An exposed β-strand beside a partly hydrophobic helical surface poses a twofold chemical problem: a binder must satisfy the strand's backbone hydrogen bonds while fitting side chains around a mixture of small nonpolar and polar residues. Such was the site on the relaxosome protein TraY from Gammaproteobacteria, approached here with a 94-residue minibinder. Nothing described here was measured; every structure and every effect is a prediction.

Target sequence: MTISYKGVTTVVQLDSNANRLLTEAAERSGRSKVAEATIRLRDHLKNFEDIAAEGKRFPVNTSGSND

Starting binder sequence: SNPVADKALGFGKELVAKGLISKKDADELADKVGERYKNASPEVAKDVIEEFDEMGKMGLSKEEAQRVVRQTIDLAKTMPPSDVFVAVHFPANQ

This is the structural model for those sequences.
Amino acid sequence: MTISYKGVTTVVQLDSNANRLLTEAAERSGRSKVAEATIRLRDHLKNFEDIAAEGKRFPVNTSGSND
Amino acid sequence: SNPVADKALGFGKELVAKGLISKKDADELADKVGERYKNASPEVAKDVIEEFDEMGKMGLSKEEAQRVVRQTIDLAKTMPPSDVFVAVHFPANQ
């Protein structure tokens, strides 16, 4: 049987620039900042297996790909 | 008074009342968050107060509440007073 992972809640620090960007995105979407952060993290994890740096993301099921 | 400290205290007291965290941790949360944000700008204070409101809506389990409170305390000890935090909440997978 597959391993079952429980849901989790974790607290993330935001510097002023990150807070501004998240706040503006949440306002555009009509979501709370928590909901916006959650959907962005979920979407990113679904689409990229690894990230080496900002803008250097690797698609799922791929290792060493160029983006 | 310090509205961020008051908000953190209210949040922690609710968790204590639900049996989710200790009084010691609730007191530490209010102390460290209140100290970090005692001179915060109105904009930062508003953002932090709103985050406590959001965490209060999450229906945190005992394990989650203890983790969130400890993580927030630890951040408040070291973070710049211009920074904020957000809880990322992934509901349990069946």

In the starting model, binder V84, V86, V88 and F90 made backbone hydrogen bonds with target L14, V12, T10 and V8, respectively. The binder's fourth helix lay along the same target strand, while its third helix and the following loop reached target N19, V34 and T9. Each round was made on the working design, the best so far, and compared with it.

Round 1 tried L60Y/L75E, which was predicted to diminish binding greatly. Binder L60 had rested against target T9, and L75, in the fourth helix, against target V11 and Q13. The variant could not be placed reliably on the target. A carboxylate beside a valine may have been costly, but the bulkier tyrosine could also have contributed.

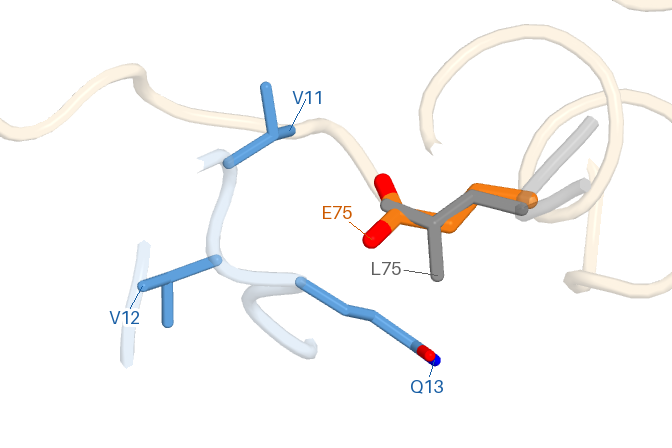
L75E near target V11, V12 and Q13, with the old side chain in gray, the new one in orange and target residues in blue. These views use one predicted model apiece and draw its polar contacts as dashes; some don't hold up in repeat predictions, and the text doesn't count them.

With D83E/V86A/A87L in round 2, predicted binding was reduced. In the loop before the binder's strand, E83 kept the aspartate's contacts, including the hydrogen bond to target Q13. A86 still paired with target V12 but no longer reached V34, while L87 pressed against target T9 and V34. Binder E64 lost its hydrogen bond to T9. Bulk at 87 apparently did not make up for the accompanying changes.

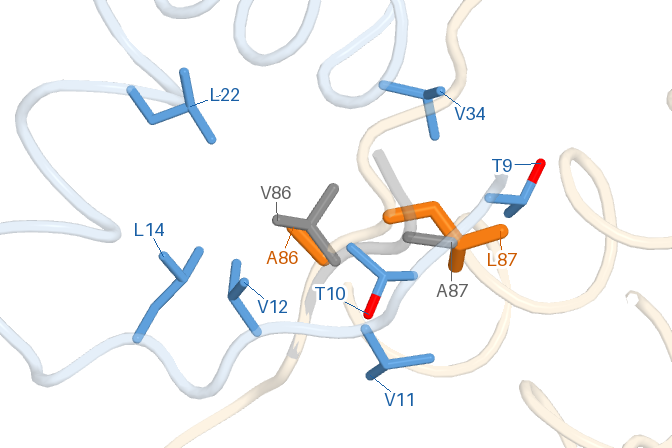
V86A and A87L with target T9 to V12, L14, L22 and V34.

Round 3, L75T/V86M/A87I, was inferior by the score. No dependable binding arrangement emerged, so there were no new contacts to read. Shortening the side chain over target V11 and enlarging two neighbors in the binder's strand could each have disturbed the fit.

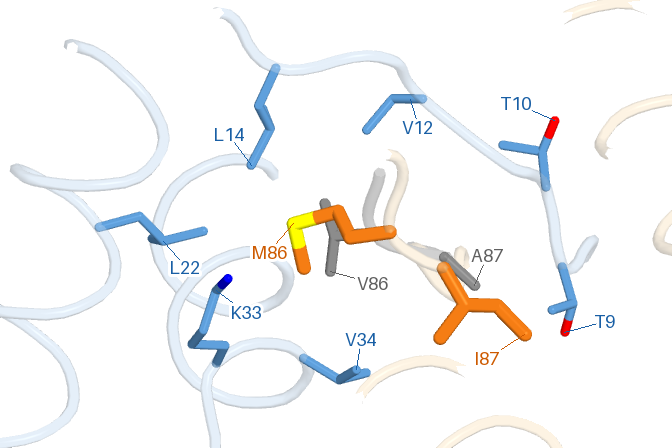
V86M and A87I with target T9, T10, V12, L14, L22, K33 and V34.

E51M/E63R, in round 4, gave a predicted gain. In the binder's third helix, E51 had only grazed target V34, whereas methionine packed against it, a sensible match of nonpolar groups. In the fourth helix, position 63 went from having no lasting contact to placing a positive charge near target K6, ordinarily unfavorable. Binder V86 also reached target L22, and E64 packed against T9. Methionine offered the readier explanation, though it was not tested alone. Both substitutions entered the working design.

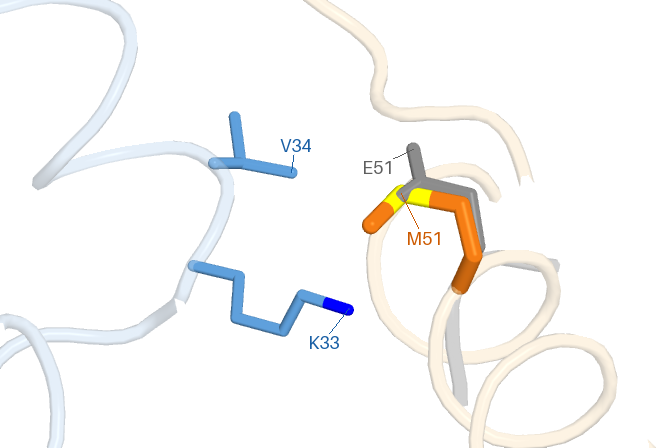
E51M beside target K33 and V34.

In round 5, V84Q was predicted to diminish binding. At the start of the binder's strand, glutamine kept the backbone bond to target L14 and the contact with N19, but lost the valine's packing against L14. Binder D47 exchanged its hydrogen bond to target N19 for a salt bridge with K33. Nonpolar cover for L14 seemed to be worth more than that new charge pair.

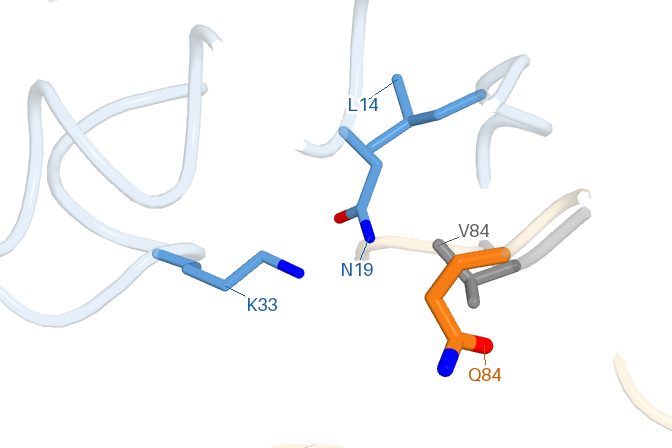
V84Q among target L14, N19 and K33.

Round 6 combined L60N/D83Y, for a large predicted loss. In the loop after the binder's third helix, N60 hydrogen-bonded to target T9 where leucine had packed, and binder E64 lost its hold on T9. Y83 lay against target Q13, L14 and D15 without the aspartate's hydrogen bond to Q13. Either exchange between polar bonding and packing might have been responsible.

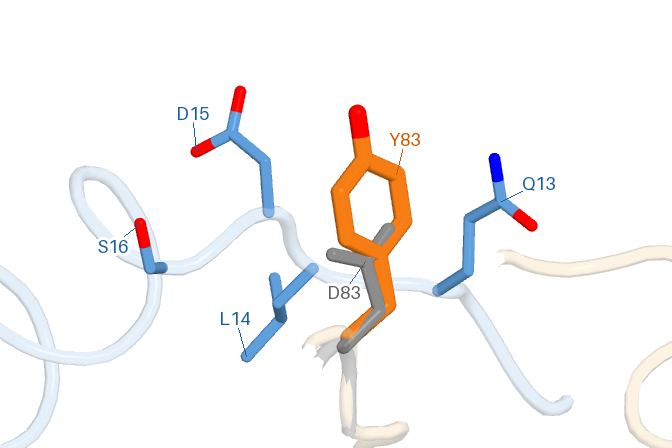
D83Y alongside target Q13, L14, D15 and S16.

The predicted effect of L75E/A87S in round 7 was strongly negative, and the model settled on no credible complex. Glutamate again replaced the leucine over target V11 and Q13, while serine added a hydroxyl where alanine had lightly brushed target T9 to V11 and V34. The recurrence cast suspicion on charge at 75 without isolating it.

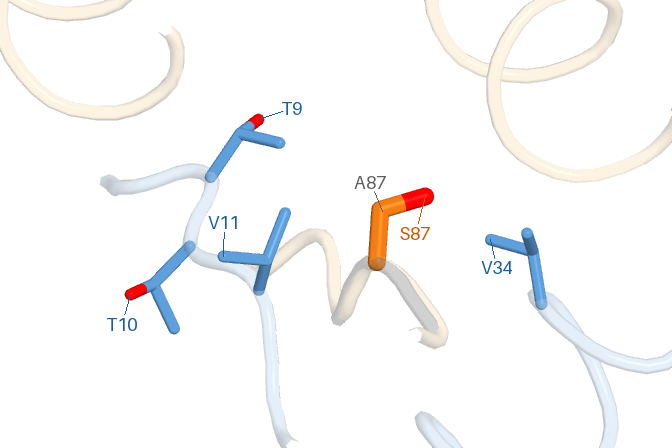
A87S near target T9, T10, V11 and V34.

Round 8 introduced M79P/F90L, and predicted binding was sharply reduced. Binder M79 had leaned on target Q13, and F90, just past the strand, on target V8, T38, L41 and R42. The variant's placement was too uncertain to interpret. Proline may have distorted the loop leading to the strand, and leucine offered less surface than the ring.

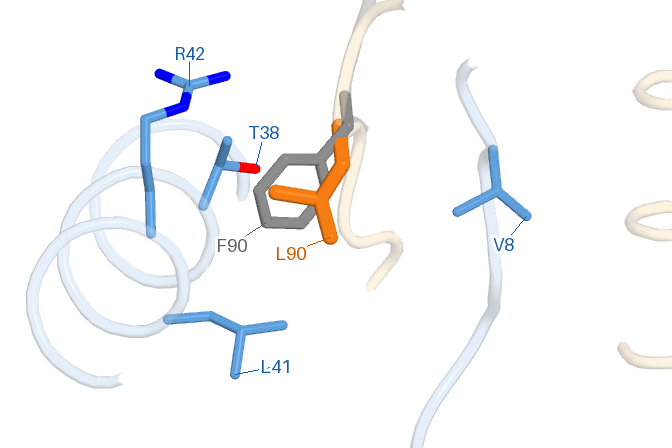
F90L with target V8, T38, L41 and R42.

F85M alone, in round 9, produced a predicted loss. Both side chains at this strand position touched target V11, but elsewhere binder Q71 lost V11, M51 lost target V34, and E54 lost a hydrogen bond to target S32. The rigid ring may have supported neighboring parts of the binder better than a flexible methionine could.

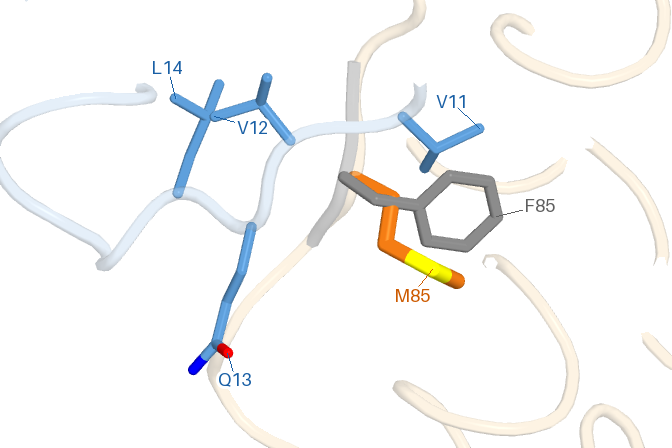
F85M facing target V11, V12, Q13 and L14.

Round 10, E64Y/V88Y/H89Y, was far inferior by the score. From the fourth helix, Y64 spread over target G7 to T9 and bonded to the G7 backbone instead of T9. In the strand, Y88 kept its pairing with target T10 and packed against T10, V12, A37 and L41 rather than T38. Y89 lost the histidine's hydrogen bonds to target T9 and T38, and binder L60 slipped off T9. The added aromatic surface probably came at the expense of well-placed polar bonds.

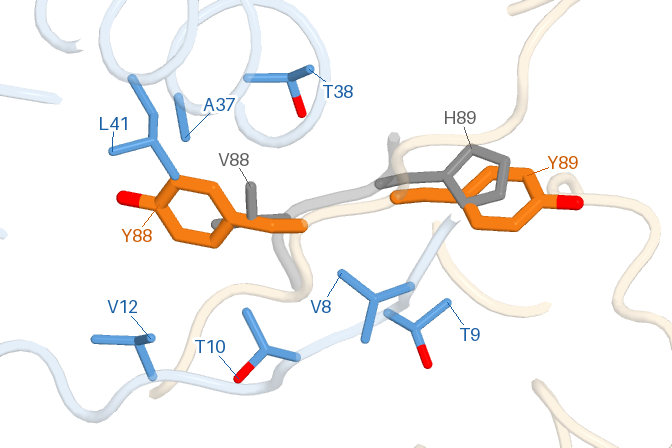
V88Y and H89Y amid target V8, T9, T10, V12, A37, T38 and L41.

V86Y/A87L in round 11 was predicted to diminish binding severely. Binder V86 had nestled among target L14, L22, V34 and A37, and with it and its neighbor enlarged, no trustworthy pose was found. Crowding was a plausible cause, since the strand backbones had to stay close to pair.

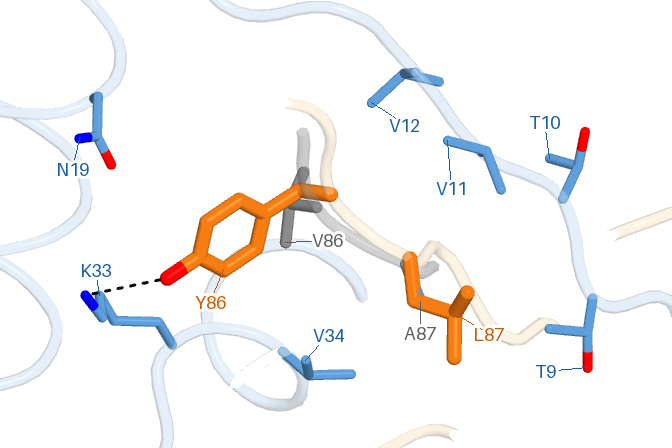
V86Y and A87L with target T9 to V12, N19, K33 and V34.

For V68T/F85L/H89Q in round 12, the predicted effect was negative. In the fourth helix, the more polar T68 kept target T9 but lost V11. L85 touched target V11 and Q13, while Q89 retained the backbone bond to target T38 but not the histidine's bond to T9. Binder L75 also lost Q13. Several modest disruptions may have added up.

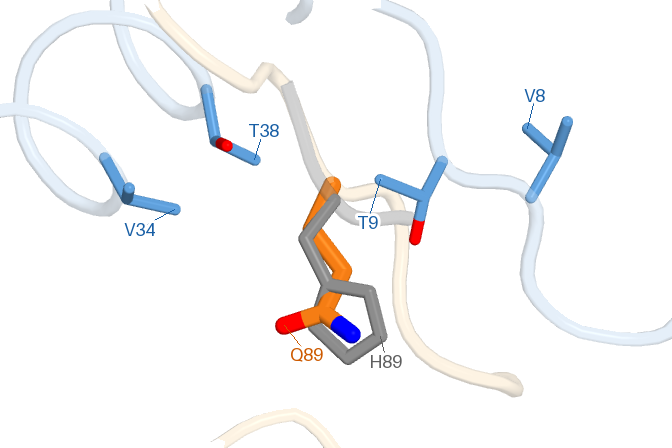
H89Q near target V8, T9, V34 and T38.

In round 13, R67Y was predicted to boost binding. Arginine in the fourth helix had touched only target V8, whereas tyrosine covered V8 and T10. Binder V68 and V88 also gained T10, although V68 left V11 and E64 let go of T9. A flat ring likely suited these short, branched target side chains better than a flexible, charged chain. Y67 was carried forward.

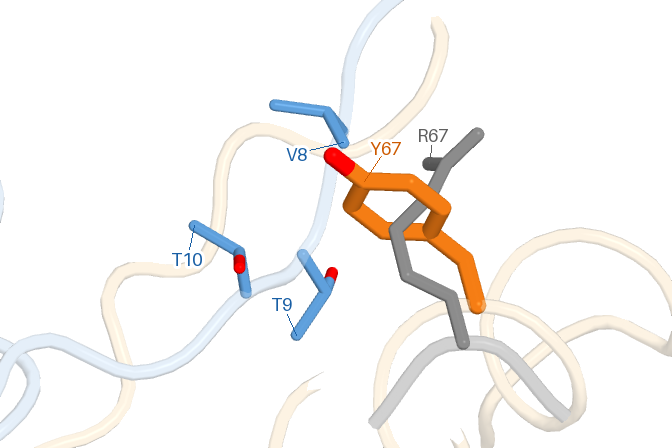
R67Y over target V8, T9 and T10.

Round 14 paired M58Y/F90W and brought a large predicted loss. Binder M58, in the loop after the third helix, had packed against target V34, which tyrosine scarcely reached. W90 still lay on target T38, L41 and R42 but lost the backbone bond to V8, and binder V68 and V88 lost their packing on target T10. The larger ring may have pried at the end of the paired strands, though the tyrosine could share the blame.

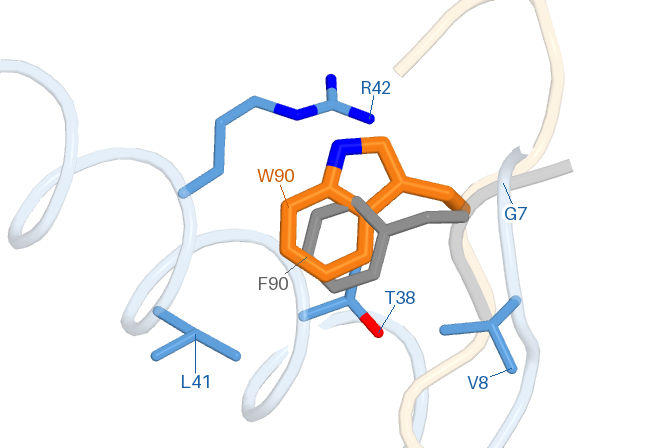
W90, from F90W, with target G7, V8, T38, L41 and R42.

With G59K/L75M/A92E in round 15, predicted binding was improved. Loop position 59 made no persistent target contact before or after. M75 preserved the leucine's packing on target V11 and Q13, and E92, near the binder's C-terminus, newly touched target G7. Binder E54 lost its bond to target S32, and V88 its contact with L41. These contacts did not clearly explain the gain. All three substitutions joined the working design.

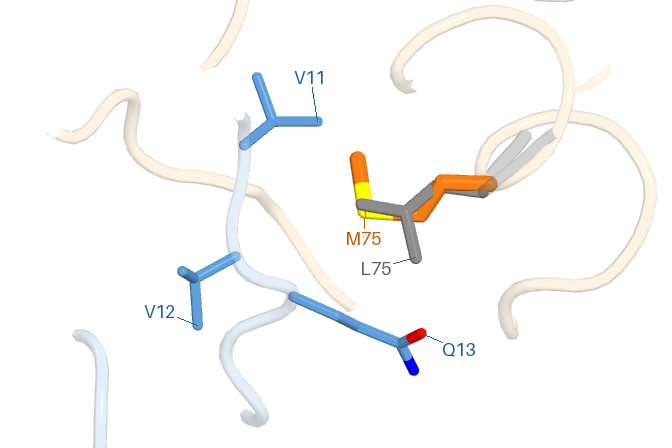
L75M against target V11, V12 and Q13.

M55A, in round 16, was far inferior by the score. This methionine in the third helix had only skimmed target V11, yet after its removal binder M51 lost target V34 and V68 lost T10. M55 probably braced the binder from within, holding other side chains in place.

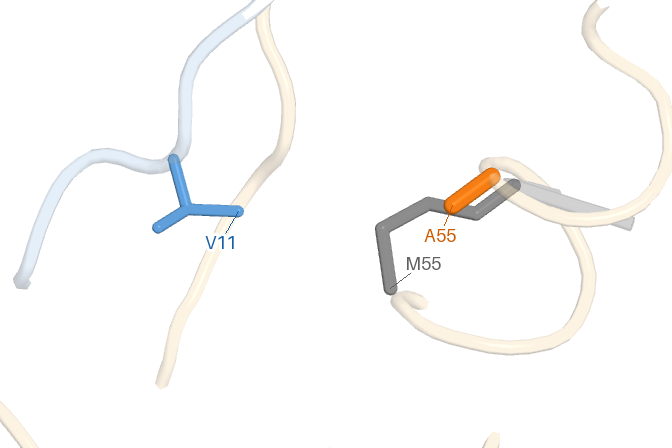
M55A near target V11.

Round 17 tested A87L/F90L, a predicted loss. L87 packed against target T9 and V34 while binder L60 and M58 lost those respective contacts, suggesting displacement. L90 kept the backbone bond to target V8 and packed on V8, L41 and R42, but gave up G7 and T38. New hydrogen bonds from binder E54 and E64 apparently did not compensate.

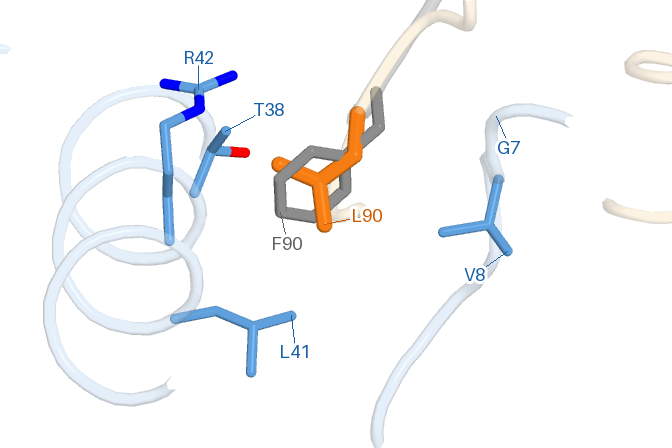
F90L beside target G7, V8, T38, L41 and R42.

Under T72L/A87H in round 18, predicted binding was greatly reduced. L72, in the fourth helix, closed on target V11, which threonine had hardly met. H87 reached target T9 and V34, but binder M51 and M58 both lost V34, and Y67 lost target V8. Again a larger residue at 87 seemed to displace existing packing, although it was never changed alone.

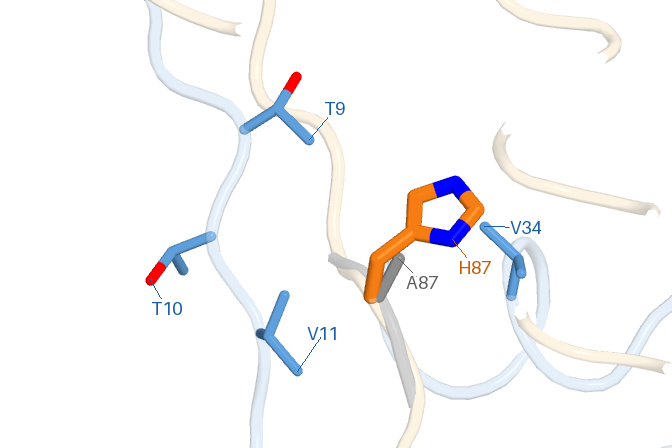
A87H among target T9, T10, V11 and V34.

The best design was that of round 15, carrying E51M/G59K/E63R/R67Y/L75M/A92E. It was far superior to the start by the score, and its interface was predicted with confidence. In that model, binder R63 lay against target K6 and hydrogen-bonded to the G7 backbone.

Final binder sequence: SNPVADKALGFGKELVAKGLISKKDADELADKVGERYKNASPEVAKDVIEMFDEMGKMKLSKREAQYVVRQTIDMAKTMPPSDVFVAVHFPENQ

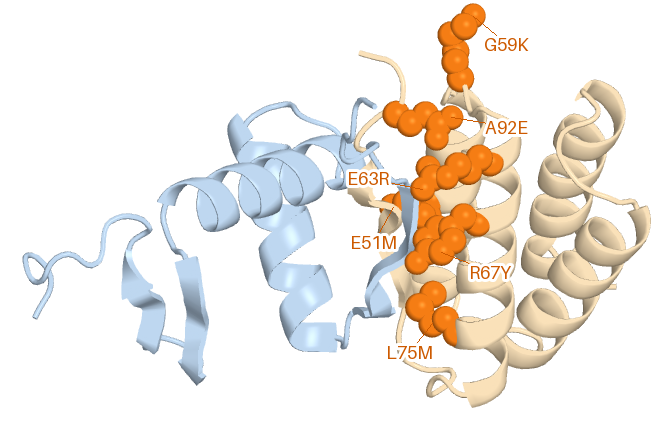
The final complex, with the target in pale blue, the binder in pale orange and side chains that differ from the start as orange spheres.

The predictions favored a binder strand paired with target V8, T10, V12 and L14, with compact valines at binder positions 84, 86 and 88 and phenylalanine at 90 against target T38, L41 and R42. They favored nonpolar cover along the target strand: tyrosine at 67 over V8 and T10, phenylalanine at 85 on V11, and leucine or methionine at 75 over V11 and Q13. Binder M51 and M58 covered target V34, with M55 as a likely support. The best design also kept hydrogen bonds from binder D83 and H89 to target Q13 and T9.

The clearest things to avoid, each tested alone, were glutamine at binder position 84, methionine at 85 and alanine at 55. Combined substitutions also argued, less firmly, against polar residues at 75, anything larger than alanine at 87, and replacing V86, H89 or F90. Added bulk was favored where it covered the target's side chains while leaving the strand pairing and its surrounding packing in place.